Biochemist: The target is the copper-sensing transcriptional repressor CsoR from Actinomycetes: MIVRTPTPGATTMPSTPTAPGPSDHGYISDKDRYLARLKRIEGQARGIHRMIDEDSYCIDILTQISALTSALENVALGLLDDHLRHCVVDAARAGGPEATEKLDEASRAIARLIKS

The starting design is a 71-residue minibinder: GPSPAARRVRRRIKREIRRAWRRIAARGPSFKNRIGLIMLKYAMIAADAKDEEAELRRHLRSLRRNIALFR

A model of the two together, with the target as the first chain:
Amino acid sequence: MIVRTPTPGATTMPSTPTAPGPSDHGYISDKDRYLARLKRIEGQARGIHRMIDEDSYCIDILTQISALTSALENVALGLLDDHLRHCVVDAARAGGPEATEKLDEASRAIARLIKS
Amino acid sequence: GPSPAARRVRRRIKREIRRAWRRIAARGPSFKNRIGLIMLKYAMIAADAKDEEAELRRHLRSLRRNIALFR
């Protein structure tokens, strides 16, 4: 029996995973995607700095801070999902003690994110 | 195939995952709760991948520690 539960922040199952190919014809890796999101987040932070410097209305600043926080959280959730997916794949391939170590690492990552 | 004891532990794991899922999802889509749902998703997949009773009992202990973070 397979549990059908929605993923947080999404209404559909993720698409089929794609292994990176050797081609670089417009391909954007997962790393490049995360770096682009972080570059945008850097711009958002600079924008908030500017709003404060210009004495922007407090509620407008708080709205931008909330947006920045959400953007960082989405990066963190993506990284966690990628990490756990790799842990499950590695466990299926390796078995035994290595699988246990990967799952223990996942538990530590979860605890760290919850305490932050 | 898995032993009857292993199958009983797997069923218990799945029941605890489903109960925790309902509780966490009912709280709304906060960052902490979204982390919890991702954890439970992969805990379910891992439970299906394990066949040995000892592995499943370790999984159950780890699951309970992680669920406790979301009380």

Where do they meet?

Structural biologist: Mainly along the target's helices, at Glu73 to Val88 and Ser107 to Ile114, where hydrophobic side chains lie beside polar ones such as Asn74 and Asp81. The binder's second helix supplies most contacts, helped by its third. All structures here are computed, so every effect on binding is a prediction, not a measurement. Each round mutates the incumbent, the best design so far, and is compared with it.

Biochemist: What does R18P/F31H do?

Structural biologist: Predicted affinity falls. Binder Phe31, in helix 2, lies against target Glu73, Ala76 and Leu77; the smaller, more polar histidine loses Ala76, and the pose shifts. Binder position 18 has no steady target contact either way, but proline could disturb helix 1, so either mutation may be responsible.

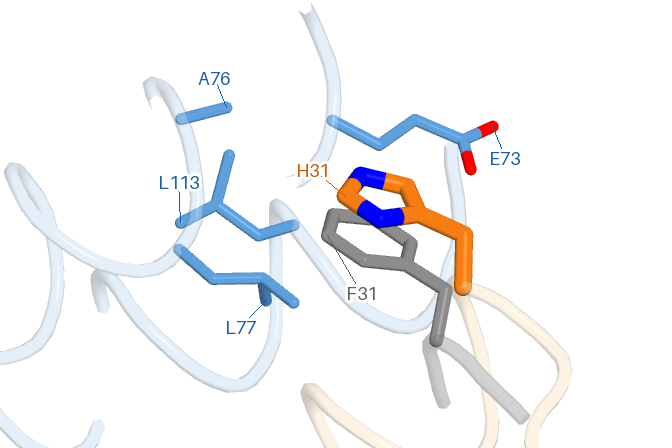
F31H is shown with the old side chain in gray, the new in orange, and target Glu73, Ala76, Leu77 and Leu113 in blue. These views use one predicted model apiece and draw its polar contacts as dashes; a bond that most other predictions lack is treated as absent in the text.

Biochemist: And F31H/I38M, both in helix 2?

Structural biologist: Computed binding goes down. His31 again misses target Ala76. Binder Ile38 touches target Leu77 and Leu80, whereas methionine leaves Leu77 and reaches Leu80, Asp81 and Leu84. The binder shifts and picks up packing elsewhere, apparently too little to compensate.

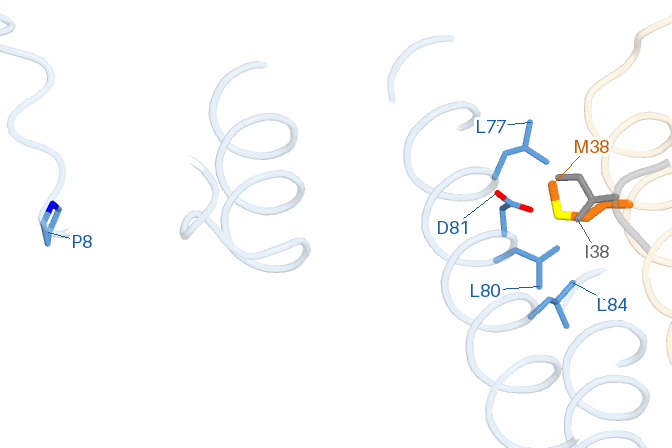
I38M is shown with target Leu77, Leu80, Asp81 and Leu84.

Biochemist: How does R18M/K41W fare?

Structural biologist: It is expected to be a weaker binder. Lys41, in binder helix 2, forms a salt bridge with target Asp81. Tryptophan has no charge to offer and rests against target Pro6 and Pro14 instead. Binder position 18 still makes no lasting contact, so the lost bridge is the likelier cause.

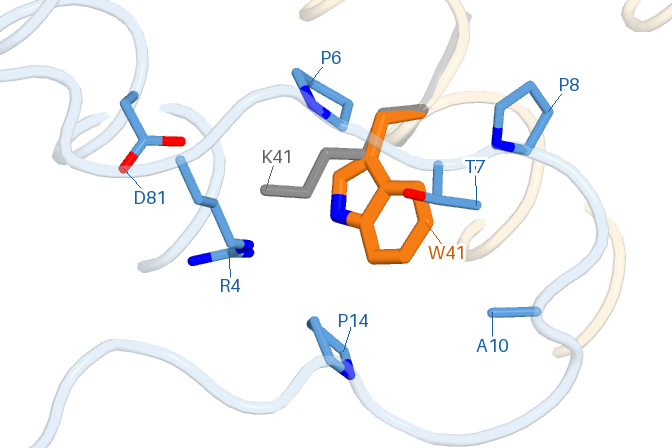
K41W appears with target Pro6, Pro14 and Asp81.

Biochemist: What about Y42T/F70Y, in helices 2 and 3?

Structural biologist: Predicted affinity falls sharply. Binder Tyr42 hydrogen-bonds to target Asp81 and packs against it, Leu84, Arg85 and Val88. The short threonine touches only target Leu84 and Ile110, in a shifted pose. Either ring at binder position 70 meets target Ile114, which points toward Y42T as the main cost.

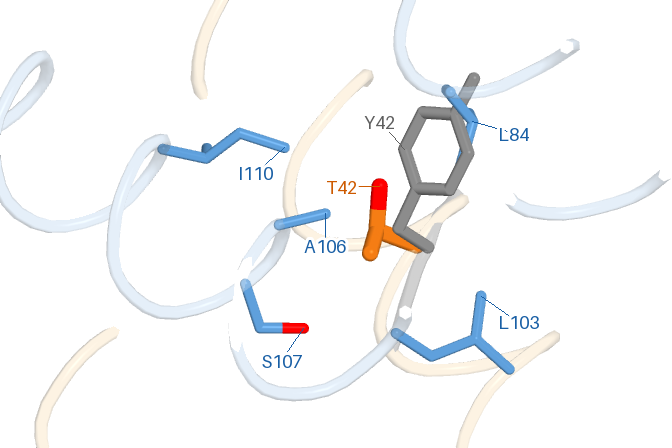
Y42T is shown near target Leu84 and Ile110, with the old binder laid onto the new pose.

Biochemist: What comes of F31I/K41Y?

Structural biologist: The pair is predicted to destabilize the complex greatly. Ile31 loses target Ala76, while Tyr41 trades the Asp81 salt bridge for packing with target Pro6 and Pro17 and a hydrogen bond to the Thr18 backbone. As with tryptophan, contacts with the target's N-terminal stretch seem a poor substitute for the charge pair.

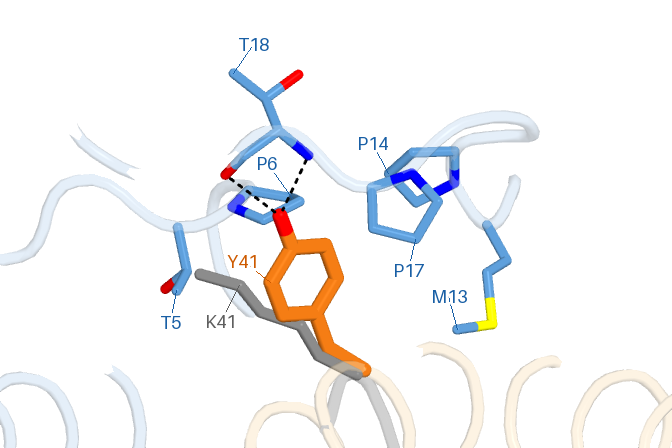
K41Y is shown near target Pro6, Pro17 and Thr18, with the old binder laid onto the new pose.

Biochemist: And F31H/L37W?

Structural biologist: It is expected to reduce affinity. In binder helix 2, Leu37 touches target Pro8, while the bulkier tryptophan meets Met13, and the pose moves. His31 once more lacks target Ala76. That recurring loss suggests phenylalanine fits better, though F31H never appears alone.

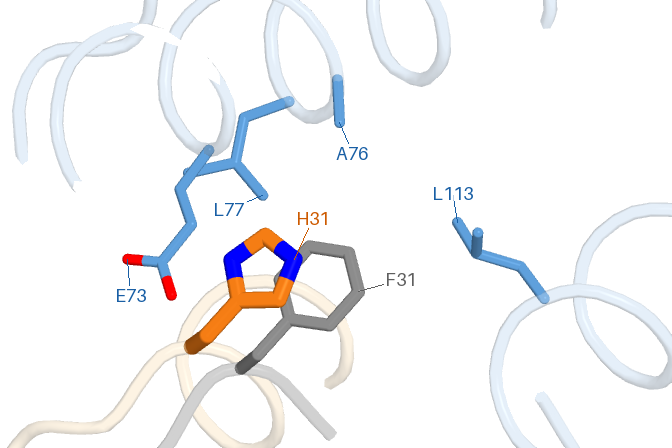
F31H appears beside target Glu73, Ala76 and Leu77.

Biochemist: What happens with R34Y/M39F, both in helix 2?

Structural biologist: Computed binding goes down steeply. In the incumbent, Arg34 hydrogen-bonds to target Asn74 and lies against Pro8 and Leu77, while binder Met39 only grazes target Leu84. The variant cannot be placed reliably, so its contacts are unknown. Rigid rings may fit poorly where flexible chains sat.

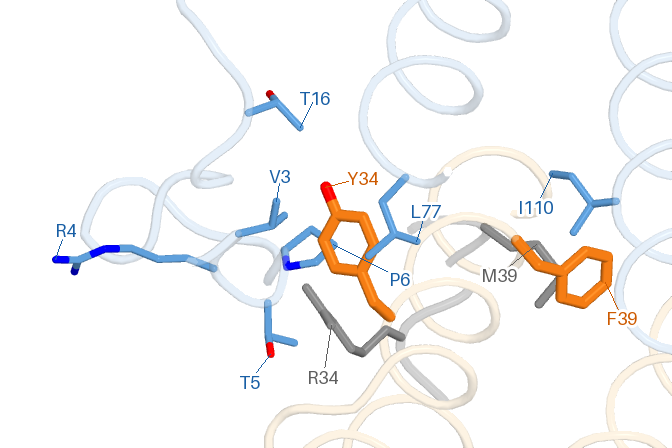
R34Y/M39F is shown with target residues including Pro6, Leu77 and Ile110.

Biochemist: And R34L/Y42E?

Structural biologist: This is expected to be a far weaker binder, and no dependable pose emerges. Leucine cannot reproduce arginine's hydrogen bond to target Asn74. Glutamate removes the binder's Tyr42 ring and could put negative charge beside target Asp81, though that is only an inference from the incumbent.

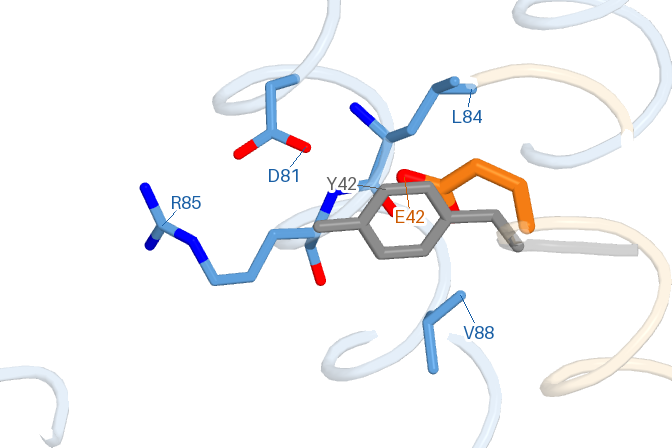
Y42E is shown near target Asp81, Leu84, Arg85 and Val88, with the variant laid onto the earlier design's pose.

Biochemist: What about R34W/Y42V at the same positions?

Structural biologist: Predicted affinity again falls a long way, with no trustworthy pose to inspect. Valine lacks tyrosine's reach and its hydroxyl for target Asp81, and tryptophan is a poor mimic of arginine, so both hydrogen bonds are plausibly lost.

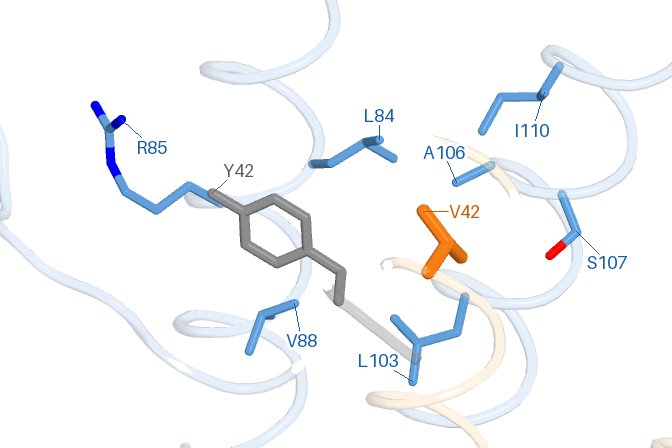
Y42V appears with target Leu84, Arg85 and Val88.

Biochemist: How does F31I/S62Y do?

Structural biologist: It is predicted to destabilize the complex severely. Binder Phe31 gives up its ring, and Ser62 in helix 3, which just brushes target Ser107, becomes much bulkier. Lost packing or crowding could matter, but the placement is too uncertain to tell.

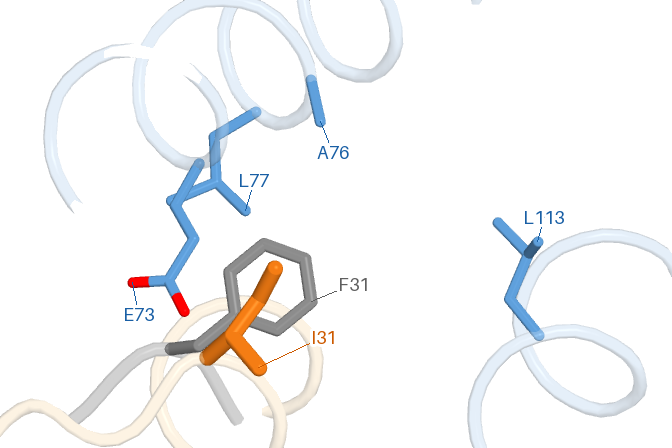
F31I is shown with target Glu73, Ala76, Leu77 and Leu113.

Biochemist: And F31M/K41I?

Structural biologist: Computed binding goes down markedly. The new contacts cannot be read with confidence, but the mutations remove both the ring that meets target Ala76 and the charge that pairs with target Asp81. Hydrophobicity alone seems insufficient at these positions.

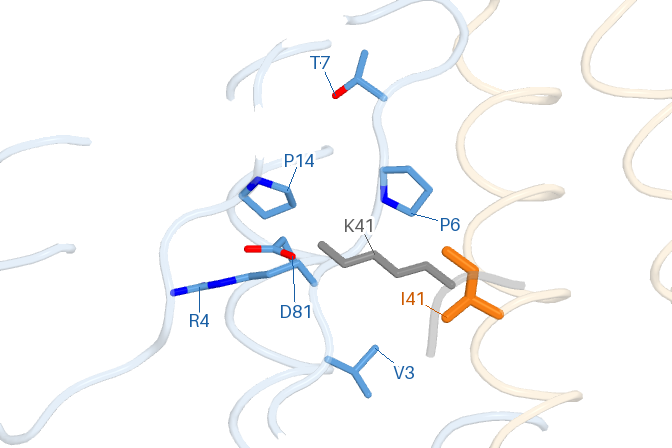
K41I appears with target Pro6, Pro14 and Asp81.

Biochemist: What does E52D/N66L do, in a loop and helix 3?

Structural biologist: Predicted affinity rises sharply, and this becomes the incumbent. Binder position 52 has no steady target contact before or after. Asn66 hydrogen-bonds to target Ser107, which leucine only skims. These local contacts do not explain the gain, but the pose shifts, bringing binder Ile35 against target Ile110, Met39 against Ala106 and Ala49 against Ala92. That broader hydrophobic packing may be the reason, though neither mutation can be credited alone.

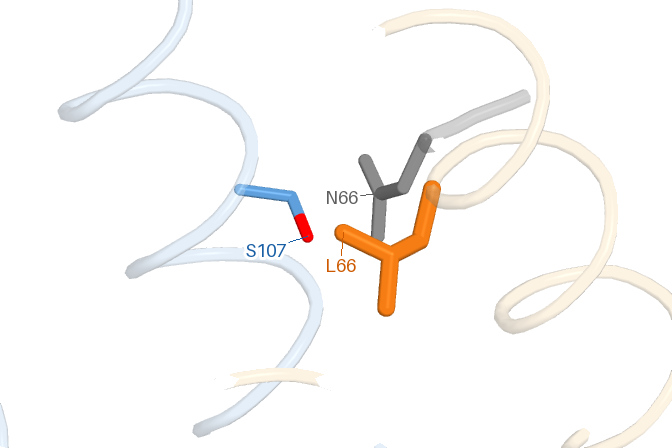
N66L is shown beside target Ser107.

Biochemist: With those carried forward, what about A43Y/K50I?

Structural biologist: The pair is expected to enhance affinity, and it joins the incumbent. Ala43, in binder helix 2, scarcely reaches target Leu103; tyrosine packs against it and hydrogen-bonds to target Ser107, suiting a partly hydrophobic, partly polar surface. In the binder's loop, Lys50 hydrogen-bonds to target Thr100 and the Gly96 backbone, whereas isoleucine simply rests on Gly96. Binder Leu69 also loses contact with Ser107. The new ring may outweigh those losses, but its effect is not isolated.

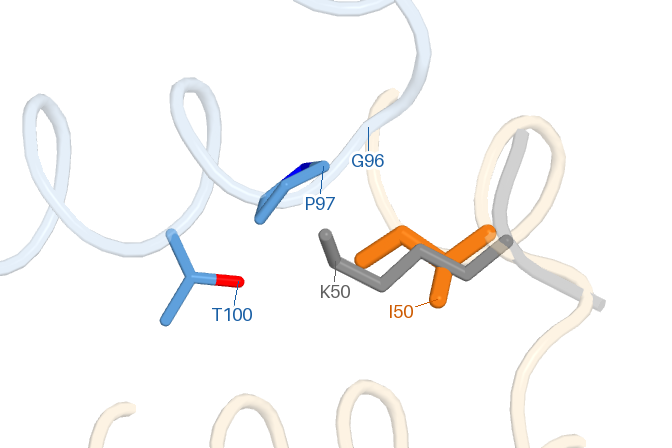
K50I appears with target Gly96, Pro97 and Thr100.

Biochemist: And K32H/I38V, in helix 2 of that design?

Structural biologist: Computed binding is about unchanged, so the incumbent stays. Histidine touches target Ile114 as lysine does. The shorter Val38 keeps target Leu80 and Asp81 but loses Leu77. Binder Phe31 also parts from target Leu113, and binder Ile35 from Leu80, so some loss of packing here seems tolerable.

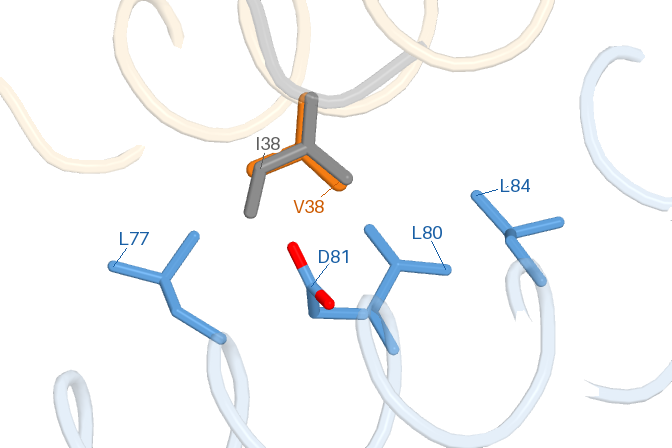
I38V is shown with target Leu77, Leu80, Asp81 and Leu84.

Biochemist: What follows from K32V/L66Q?

Structural biologist: Predicted affinity holds roughly level, and neither mutation is kept. Val32 still meets target Ile114. Gln66 hydrogen-bonds to target Ser107, which leucine hardly touches, while binder Tyr43 loses its own bond to that serine, perhaps an even exchange. This round cautions against treating Leu66 as essential.

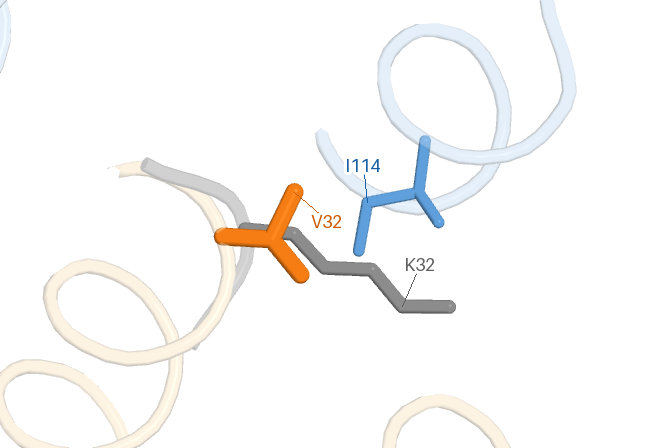
K32V appears beside target Ile114.

Biochemist: How about Y42M/A46F, in helix 2?

Structural biologist: It is expected to reduce affinity greatly. Phe46 packs against target Val88, Ala91, Ala99 and Leu103, where alanine makes only glancing contact. But Met42 retains just Leu84 of tyrosine's partners and loses the hydrogen bond to target Asp81. Binder Lys41 and Ile38 lose Asp81 too, and binder Arg65 approaches the like-charged target Arg108. The added packing apparently cannot cover these costs.

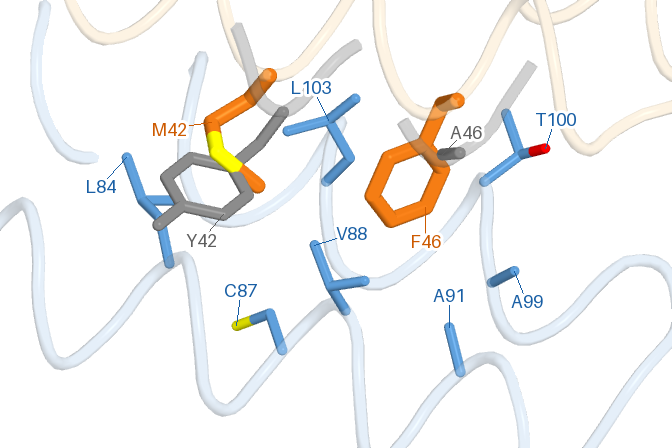
Y42M/A46F is shown with target Leu84, Val88, Ala91, Ala99 and Leu103.

Biochemist: And Y42L/I50S?

Structural biologist: That variant is expected to be a much weaker binder. Leu42 keeps only target Leu84, and Ser50 gives up isoleucine's contact with target Gly96. The binder's Lys41 salt bridge disappears again, suggesting that Tyr42 helps hold this incumbent's arrangement around target Asp81.

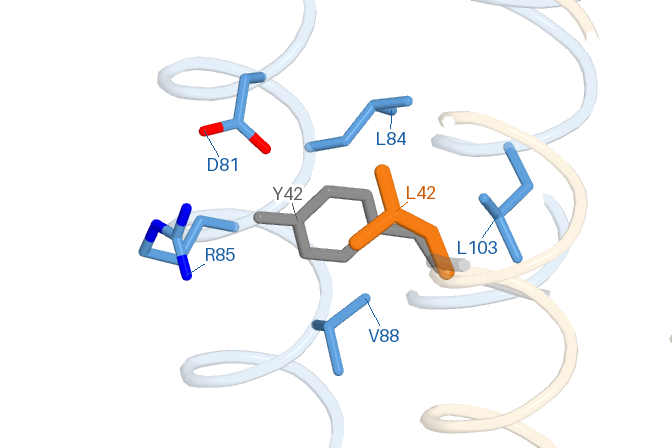
Y42L appears with target Asp81, Leu84, Arg85 and Val88.

Biochemist: Which design comes out best overall?

Structural biologist: The one carrying A43Y/K50I/E52D/N66L, with a confidently modeled interface and predicted affinity far above the start: GPSPAARRVRRRIKREIRRAWRRIAARGPSFKNRIGLIMLKYYMIAADAIDDEAELRRHLRSLRRLIALFR

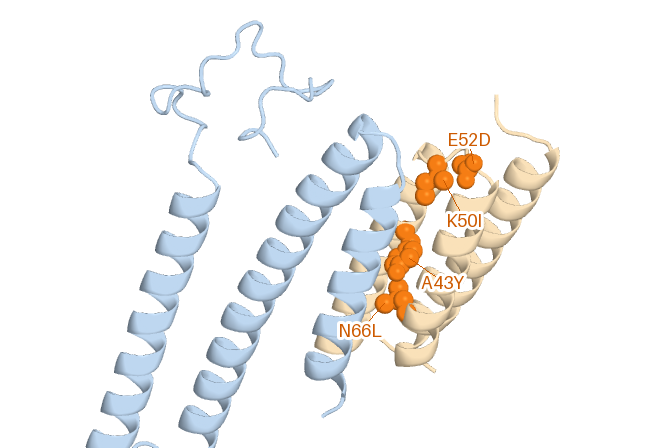
The final complex is shown with the target in pale blue, the binder in pale orange and the side chains that differ from the start as orange spheres.

Biochemist: So what does this target want from a binder?

Structural biologist: The predictions favor a helix that combines hydrophobic packing with well-placed polar groups. On the binder, that means phenylalanine at 31 against target Ala76 and Leu77, arginine at 34 for target Asn74, and lysine at 41 with tyrosine at 42 for target Asp81, the ring also covering Leu84, Arg85 and Val88. Binder Ile35, Ile38 and Met39 supply nonpolar contact around target Leu80 and Ile110.

The favored design extends that surface with Tyr43 at target Leu103 and Ser107, and Ile50 at target Gly96. Its third helix adds polar links from His59 to target Thr100 and from Ser62 and Arg65 to target Asp104, while its Leu69 and Phe70 cover target Ala111 and Ile114. Binder positions 32 and 66 appear more permissive, and 38 tolerates valine.

The predictions disfavor replacing binder Phe31 or Arg34, trading the Lys41 salt bridge for contacts with the target's N-terminal stretch, and swapping Tyr42 for a smaller, nonaromatic side chain. Because the mutations all come in pairs, each single-position preference remains an inference.